The target is a C-type lectin domain-containing protein from Phyllotreta striolata.

Target sequence: MHSFLAIFCLFVCLSWTEAKEVSQEFHKVQGVNKTYFIYPEKRNANDASILCGNNGLELLTINNDEETEEITLEVVSARNFNETFWTSGYYTLEMNWVWGSTNQPITYTNWGKGQPTDGIPNKDCILFTQEDYEGTWINADCQEEHVPICEQVIY

Starting binder sequence: MTEEEWDKLEIWQTAKYARKNEAKGPNSPLAKWLQRRLNEAAEKGGLDLGKLDAFMEKMDKVMAEAIKK

Predicted structure:
């Protein structure tokens, strides 16, 4: 009986060590109603969502001008303003945009000039980026690798 | 960008948003958050807030030229 428990404990400990190393690298910024978490490594849209979920967070949503301003200042503060960032926004088979993390239709939009583009197929995911030093949205191929931003709502 | 250029961009962007949101309601949670962020950014960048108007006037011109290019 003791040998079985010892083997099981060793296996669990090894798994913990590897998971712990992966989870330690977010840049955290406190907003008014959310906390934002920038991950320093690029992922495709699906892997960005999984990364956020594995850390008890959600991939970014942007619901009003106030959040746009908070996120814009977050990326400037993190010295990341030259990057592009995954949100949870995607284009569905019902031909509408939704936030994947909340499963809610997107009503507030902040598309950049000439966005979204018709680049079908594969431009079904929303990036946060900058245009003229303001945070705006573009659509892109969901397989592209960009910086994840996760969020946590402050209750 | 240099740290000085990043500091100036942060001050400029924060002050833009702070002024916009102060006009809407200076006591809202966002307006207060932006003022705190502006104070922090100005301190980090070595800007006396008494000189913010002159700084913004200069930066608005610099940024307008950068946007044209």
């Amino acid at each position: 009986m003791h040998s079985f428990l010892a083997i099981f404990c060793l296996f669990v400990c090894l798994s913990w060590t590897e998971a712990k190393e992966v989870s330690q690298e977010f840049h955290k910024v406190q907003g008014v109603n959310k906390t934002y978490f920038i991950y320093p490594e690029k992922r495709n849209a699906n892997d960005a969502s999984i990364l956020c979920g594995n850390n008890g967070l959600e991939l970014l949503t942007i619901n009003n001008d106030e959040e746009t301003e908070e996120i814009t200042l977050e990326v400037v503060s993190a010295r990341n303003f030259n990057e592009t960032f995954w949100t949870s926004g995607y284009y569905t088979l019902e031909m509408n945009w939704v936030w994947g993390s909340t499963n809610q239709p997107i009503t507030y939009t902040n598309w950049g000039k000439g966005q979204p583009t018709d680049g079908i197929p594969n431009k079904d995911c929303i990036l946060f980026t900058q245009e003229d030093y303001e945070g705006t949205w573009i659509n892109a191929d969901c397989q592209e690798e960009h910086v994840p931003i996760c969020e946590q709502v402050i209750y | 960008m240099t740290e000085e250029e990043w500091d100036k961009l942060e001050i400029w962007q924060t002050a833009k948003y702070a002024r916009k949101n102060e006009a809407k309601g200076p006591n809202s949670p966002l307006a207060k958050w932006l003022q705190r962020r502006l104070n922090e950014a100005a301190e980090k960048g070595g800007l006396d807030l008494g000189k913010l108007d002159a700084f913004m006037e200069k930066m608005d011109k610099v940024m307008a030229e950068a946007i044209k290019k």

All structures and outcomes here are computed predictions, untested by experiment.

## Mutant 1

What does Gln13Leu, in the binder's first helix, do?

Prediction: Computed binding goes up, making this the baseline, the design that further swaps build on. Leucine keeps glutamine's packing against target Thr72 and Leu73 but loses its hydrogen bond to the target's Tyr133 backbone. Binder Glu10 and Trp12 also lose some packing. A nonpolar side chain probably suits this largely hydrophobic patch enough to compensate.

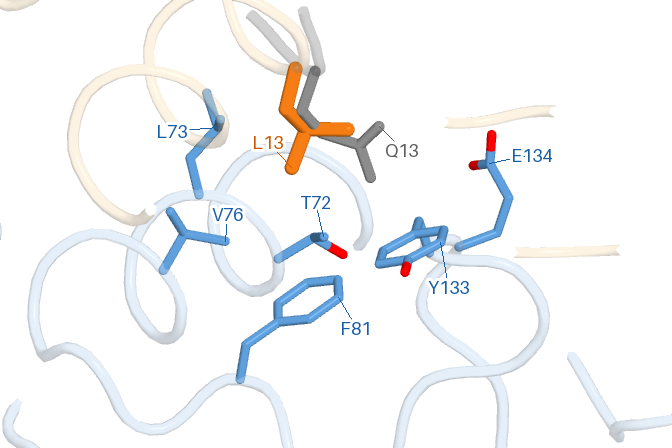
Gln13Leu, with the old side chain gray, the new one orange and target residues, including Thr72, Leu73 and Tyr133, blue. Here and below, any dashes link polar atoms that lie close in one sampled model; the text counts only contacts that most of the models share.

## Mutant 2

How does Leu30Tyr, in the binder's second helix, fare?

Prediction: Predicted affinity falls steeply. Leucine rests against target Val32 and Glu66, whereas the mutant cannot be reliably placed on the target. The aromatic ring may be too bulky here.

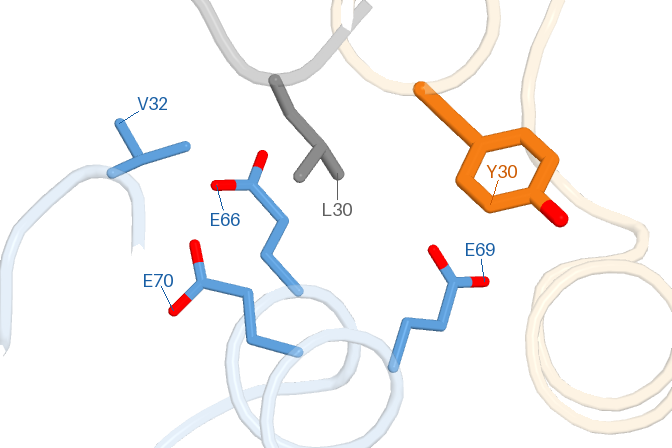
Leu30Tyr, overlaid on the baseline pose, near target Val32 and Glu66.

## Mutant 3

What follows from Leu9Asn in the first helix?

Prediction: The swap is predicted to impair binding severely. Leucine contacts target Val76 and Phe81; with asparagine, no dependable complex emerges. A polar residue that forms helices poorly may disturb either this hydrophobic area or the binder's fold.

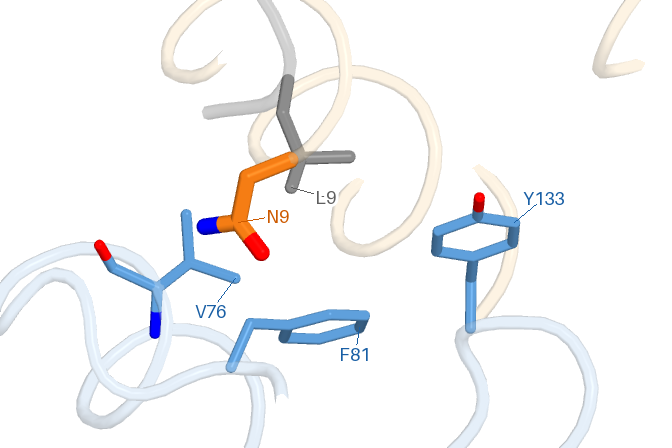
Leu9Asn, overlaid on the baseline pose, near target Val76 and Phe81.

## Mutant 4

What is the effect of Arg37Leu in the second helix?

Prediction: Computed binding goes down sharply. Arginine only grazes target Val29, Leu73 and Ser77, yet leucine leaves the binding mode uncertain. Such faint contacts do not explain the loss.

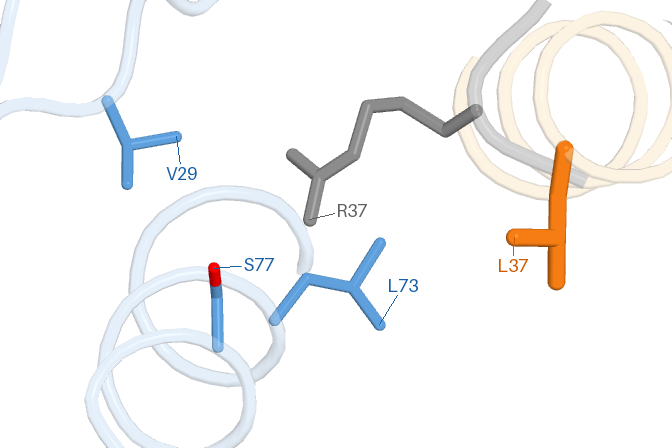
Arg37Leu, overlaid on the baseline pose, near target Val29, Leu73 and Ser77.

## Mutant 5

How does the design respond to Tyr17Arg in the first helix?

Prediction: Predicted affinity falls a long way. Tyrosine lies against target Glu69, Thr72 and Leu73 and hydrogen-bonds to Glu134. Arginine forms salt bridges with both glutamates and a hydrogen bond to the target's Tyr133 backbone, but leaves Thr72 and Leu73. Binder Trp6 and Leu9 also lose target Val76, and binder Leu13 loses target Leu73. The new polar contacts apparently cannot replace this packing.

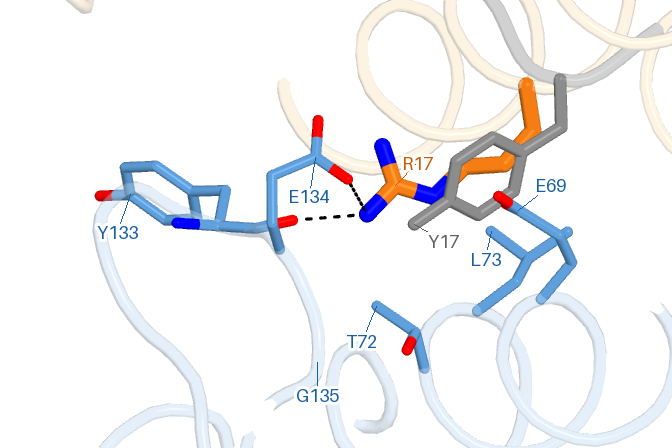
Tyr17Arg beside target Glu69, Thr72, Leu73 and Glu134.

## Mutant 6

What happens with Gln35Arg in the second helix?

Prediction: It is predicted to improve binding, and joins Gln13Leu in the baseline. Neither side chain touches the target consistently, so the contacts offer no explanation.

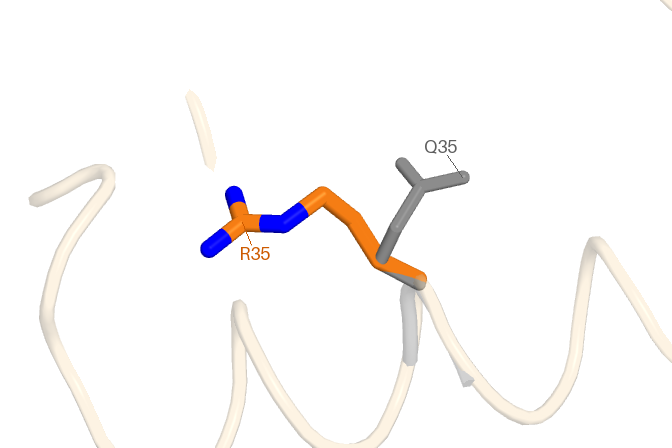
Gln35Arg, with no target residue near enough to draw.

## Mutant 7

What does Leu30Gln do in the second helix?

Prediction: Predicted affinity rises greatly, and the swap enters the baseline. By now leucine packs only against target Glu66. Glutamine preserves that contact and adds hydrogen bonds to the target's Glu66 backbone and to Glu69. A slender hydrogen-bond donor seems to suit this acidic patch better than nonpolar leucine or bulky tyrosine.

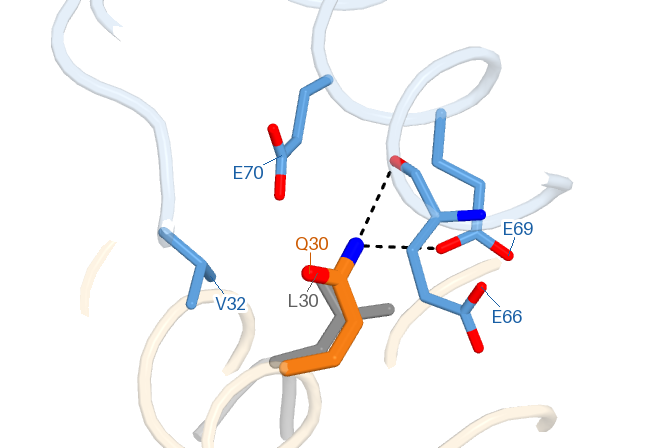
Leu30Gln beside target Glu66 and Glu69.

## Mutant 8

How does Arg37Gln, in the second helix, compare with the baseline?

Prediction: There is a large fall in predicted affinity. Arginine's glancing contacts with target Val29, Leu73 and Ser77 give way to an uncertain placement of the binder. Glutamine is polar but neutral, so polarity alone appears insufficient.

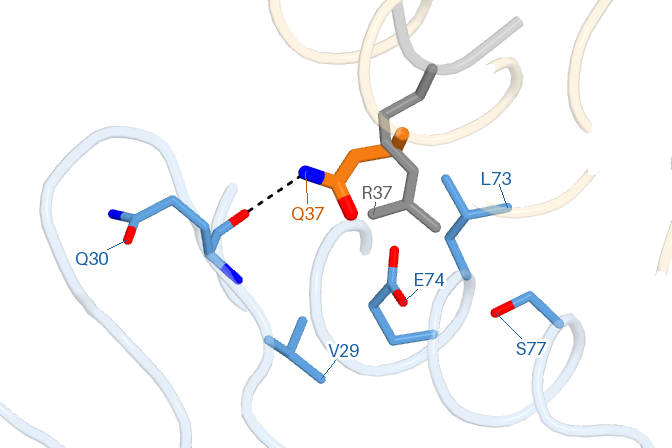
Arg37Gln near target Val29, Leu73, Glu74 and Ser77.

## Mutant 9

What comes of Tyr17Phe in the first helix?

Prediction: Computed binding stays about level, and the baseline keeps tyrosine. Both rings cover target Glu69, Thr72 and Leu73, and tyrosine no longer shows its hydrogen bond in this baseline. Ring packing therefore seems to matter more than the hydroxyl.

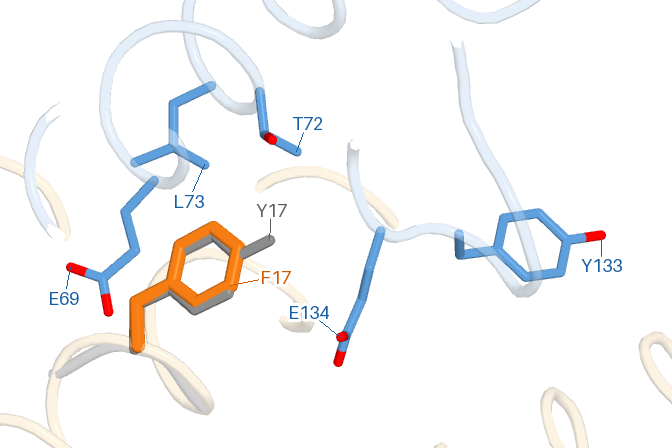
Tyr17Phe beside target Glu69, Thr72 and Leu73.

## Mutant 10

How does Arg37Phe, in the second helix, turn out?

Prediction: It is predicted to impair binding heavily. With arginine, the binder brushes target Val29, Leu73 and Ser77; with phenylalanine, it finds no convincing position. Hydrophobic bulk appears to be no substitute.

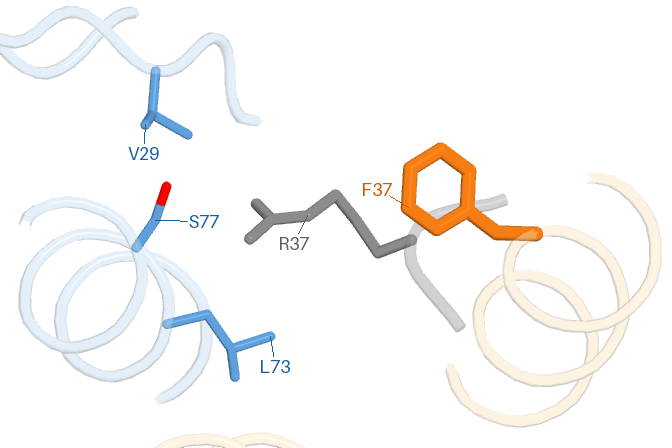
Arg37Phe, overlaid on the baseline pose, near target Val29, Leu73 and Ser77.

## Mutant 11

What is the result of Leu9Ile in the first helix?

Prediction: Predicted affinity hardly moves, so leucine stays. Isoleucine lacks leucine's steady contacts with target Val76 and Phe81, while binder Leu13 gains packing against target Leu73. Alongside the asparagine result, this suggests that hydrophobic character counts for more than those particular contacts.

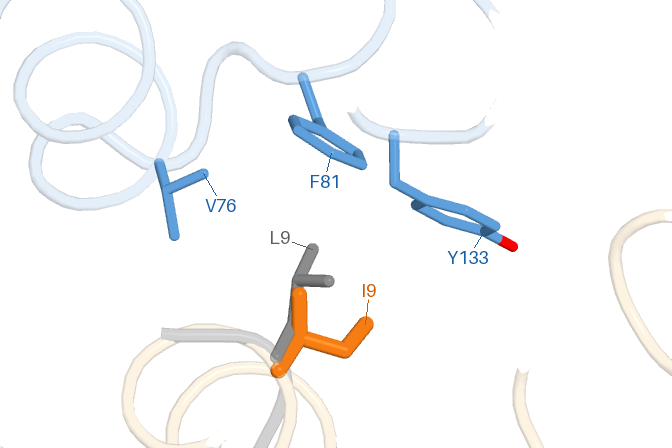
Leu9Ile near target Val76 and Phe81.

## Mutant 12

What happens when the second helix carries Trp33Asp?

Prediction: Computed binding goes far down. Tryptophan hydrogen-bonds to the backbone of the target's Gln30 and spreads over its Gly31, Val32, Glu70 and Leu73. Aspartate holds none of these, and binder Trp6 and Glu10 lose contacts too. A new salt bridge from binder Arg37 to target Glu74 apparently cannot offset the missing ring.

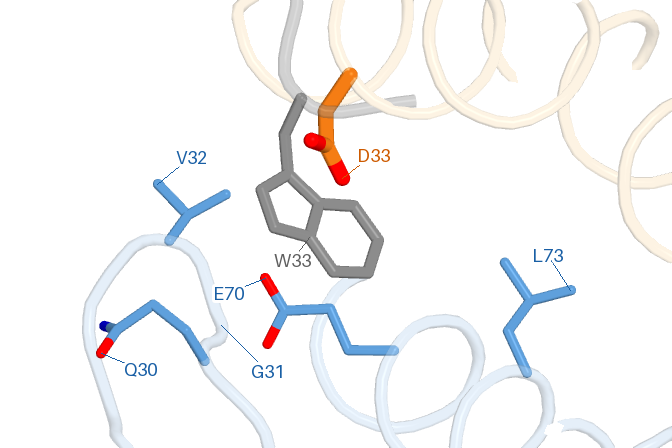
Trp33Asp near target Gln30, Gly31, Val32, Glu70 and Leu73.

## Mutant 13

How does Leu13Met, in the first helix, fare?

Prediction: Binding is predicted to be much the same, and leucine remains. In this baseline, leucine only skims target Thr72, Leu73, Val76 and Tyr133. Methionine packs against them all, though binder Leu9 loses target Phe81. Either nonpolar side chain seems adequate.

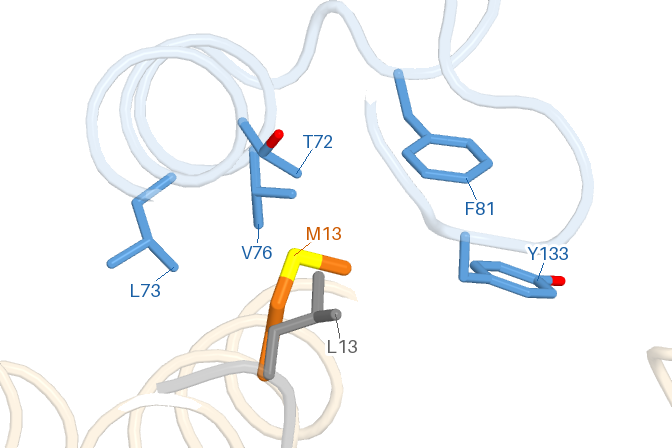
Leu13Met beside target Thr72, Leu73, Val76 and Tyr133.

## Mutant 14

What does the charge reversal Lys16Glu do in the first helix?

Prediction: Predicted affinity falls sharply. Lysine forms a salt bridge with target Glu134, while the mutant has no trustworthy bound arrangement. Glutamate probably turns that attraction into repulsion.

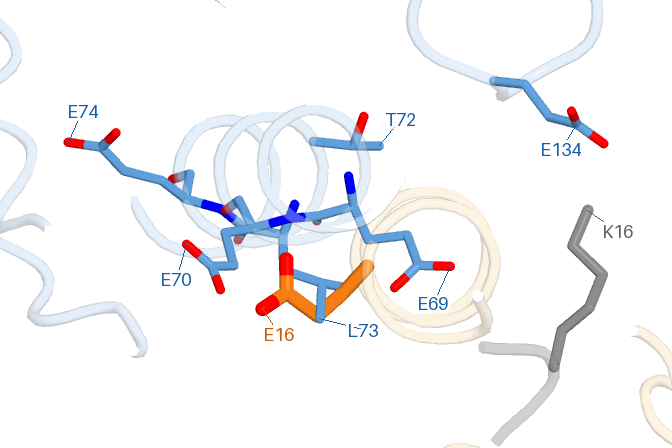
Lys16Glu, overlaid on the baseline pose, near target Glu69 and Glu134.

## Mutant 15

What follows from Leu13Asp in the first helix?

Prediction: Computed binding goes down steeply. Leucine sits lightly against target Thr72, Leu73, Val76 and Tyr133, and aspartate leaves the complex poorly defined. Burying a charge in this mostly nonpolar patch is likely costly.

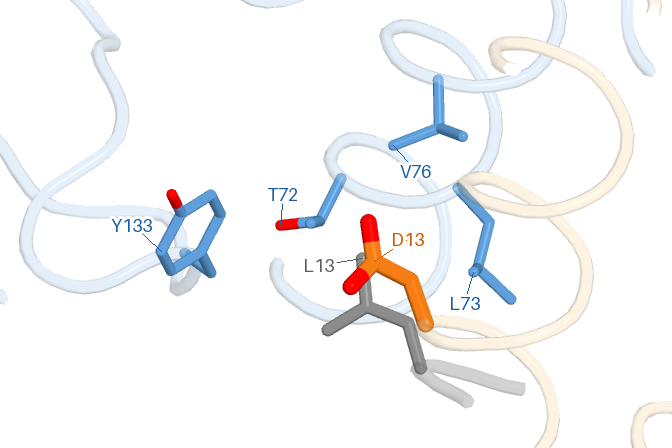
Leu13Asp, overlaid on the baseline pose, near target Leu73, Val76 and Tyr133.

## Mutant 16

How does the design respond to Glu10Asp in the first helix?

Prediction: Predicted affinity is essentially unchanged, and glutamate is retained. The shorter aspartate still touches target Val76 but loses the salt bridge to target Arg79. Meanwhile, target Leu73 trades contact with binder Thr14 for packing and a backbone hydrogen bond with binder Arg37. The bridge may be dispensable because binder Glu3 and Asp7 also pair with target Arg79.

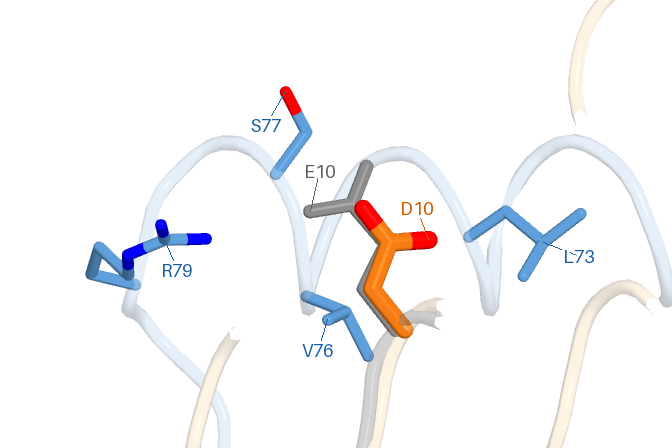
Glu10Asp near target Val76 and Arg79.

## Mutant 17

What is the effect of Arg37Tyr in the second helix?

Prediction: The swap is predicted to impair binding greatly. Tyrosine packs against target Leu73, which arginine only grazes. However, binder Leu9 loses target Phe81, binder Thr14 loses target Leu73, and binder Gln30 loses its hydrogen bond to the target's Glu66 backbone. Every replacement tried here removes a positive charge, so attraction to the acidic target surface may matter, though arginine's contacts do not establish this.

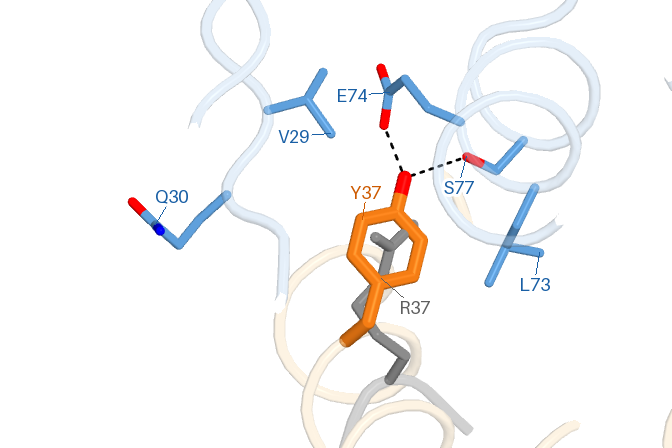
Arg37Tyr near target Leu73, Glu74 and Ser77.

## What this target wants

The best design carries Gln13Leu + Leu30Gln + Gln35Arg, and its predicted binding is far better than the starting binder's.

Final binder sequence: MTEEEWDKLEIWLTAKYARKNEAKGPNSPQAKWLRRRLNEAAEKGGLDLGKLDAFMEKMDKVMAEAIKK

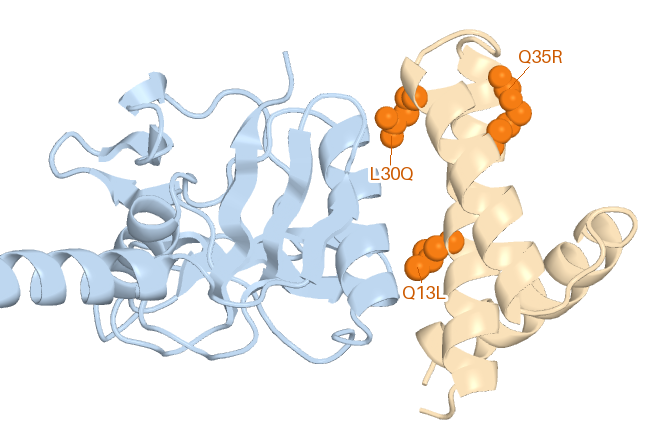
The final complex, with the target pale blue, the binder pale orange and the swapped side chains as orange spheres.

The predictions favor a hydrophobic center over target Thr72, Leu73, Val76 and Phe81. On the binder, that means leucine or isoleucine at 9, leucine or methionine at 13, tyrosine or phenylalanine at 17, and tryptophan at 33. Binder Trp6 adds packing, and third-helix Met63, Ala66 and Ile67 meet target Tyr133, though no swap tests these.

Around that center, they favor complementary polar groups: binder Gln30 hydrogen-bonding to target Glu66 and Glu69, and binder Lys16 pairing with target Glu134. In the modelled complex, binder Lys20 and Asn21 also engage target Glu69, while acidic binder residues 3, 7 and 10 face target Arg79. Arginine is favored at binder positions 35 and 37 despite little or no direct contact.

The predictions argue against asparagine at binder position 9, charged residues in place of the packing side chains at 13, 17 or 33, an acid at 16, tyrosine at 30, and neutral replacements for Arg37.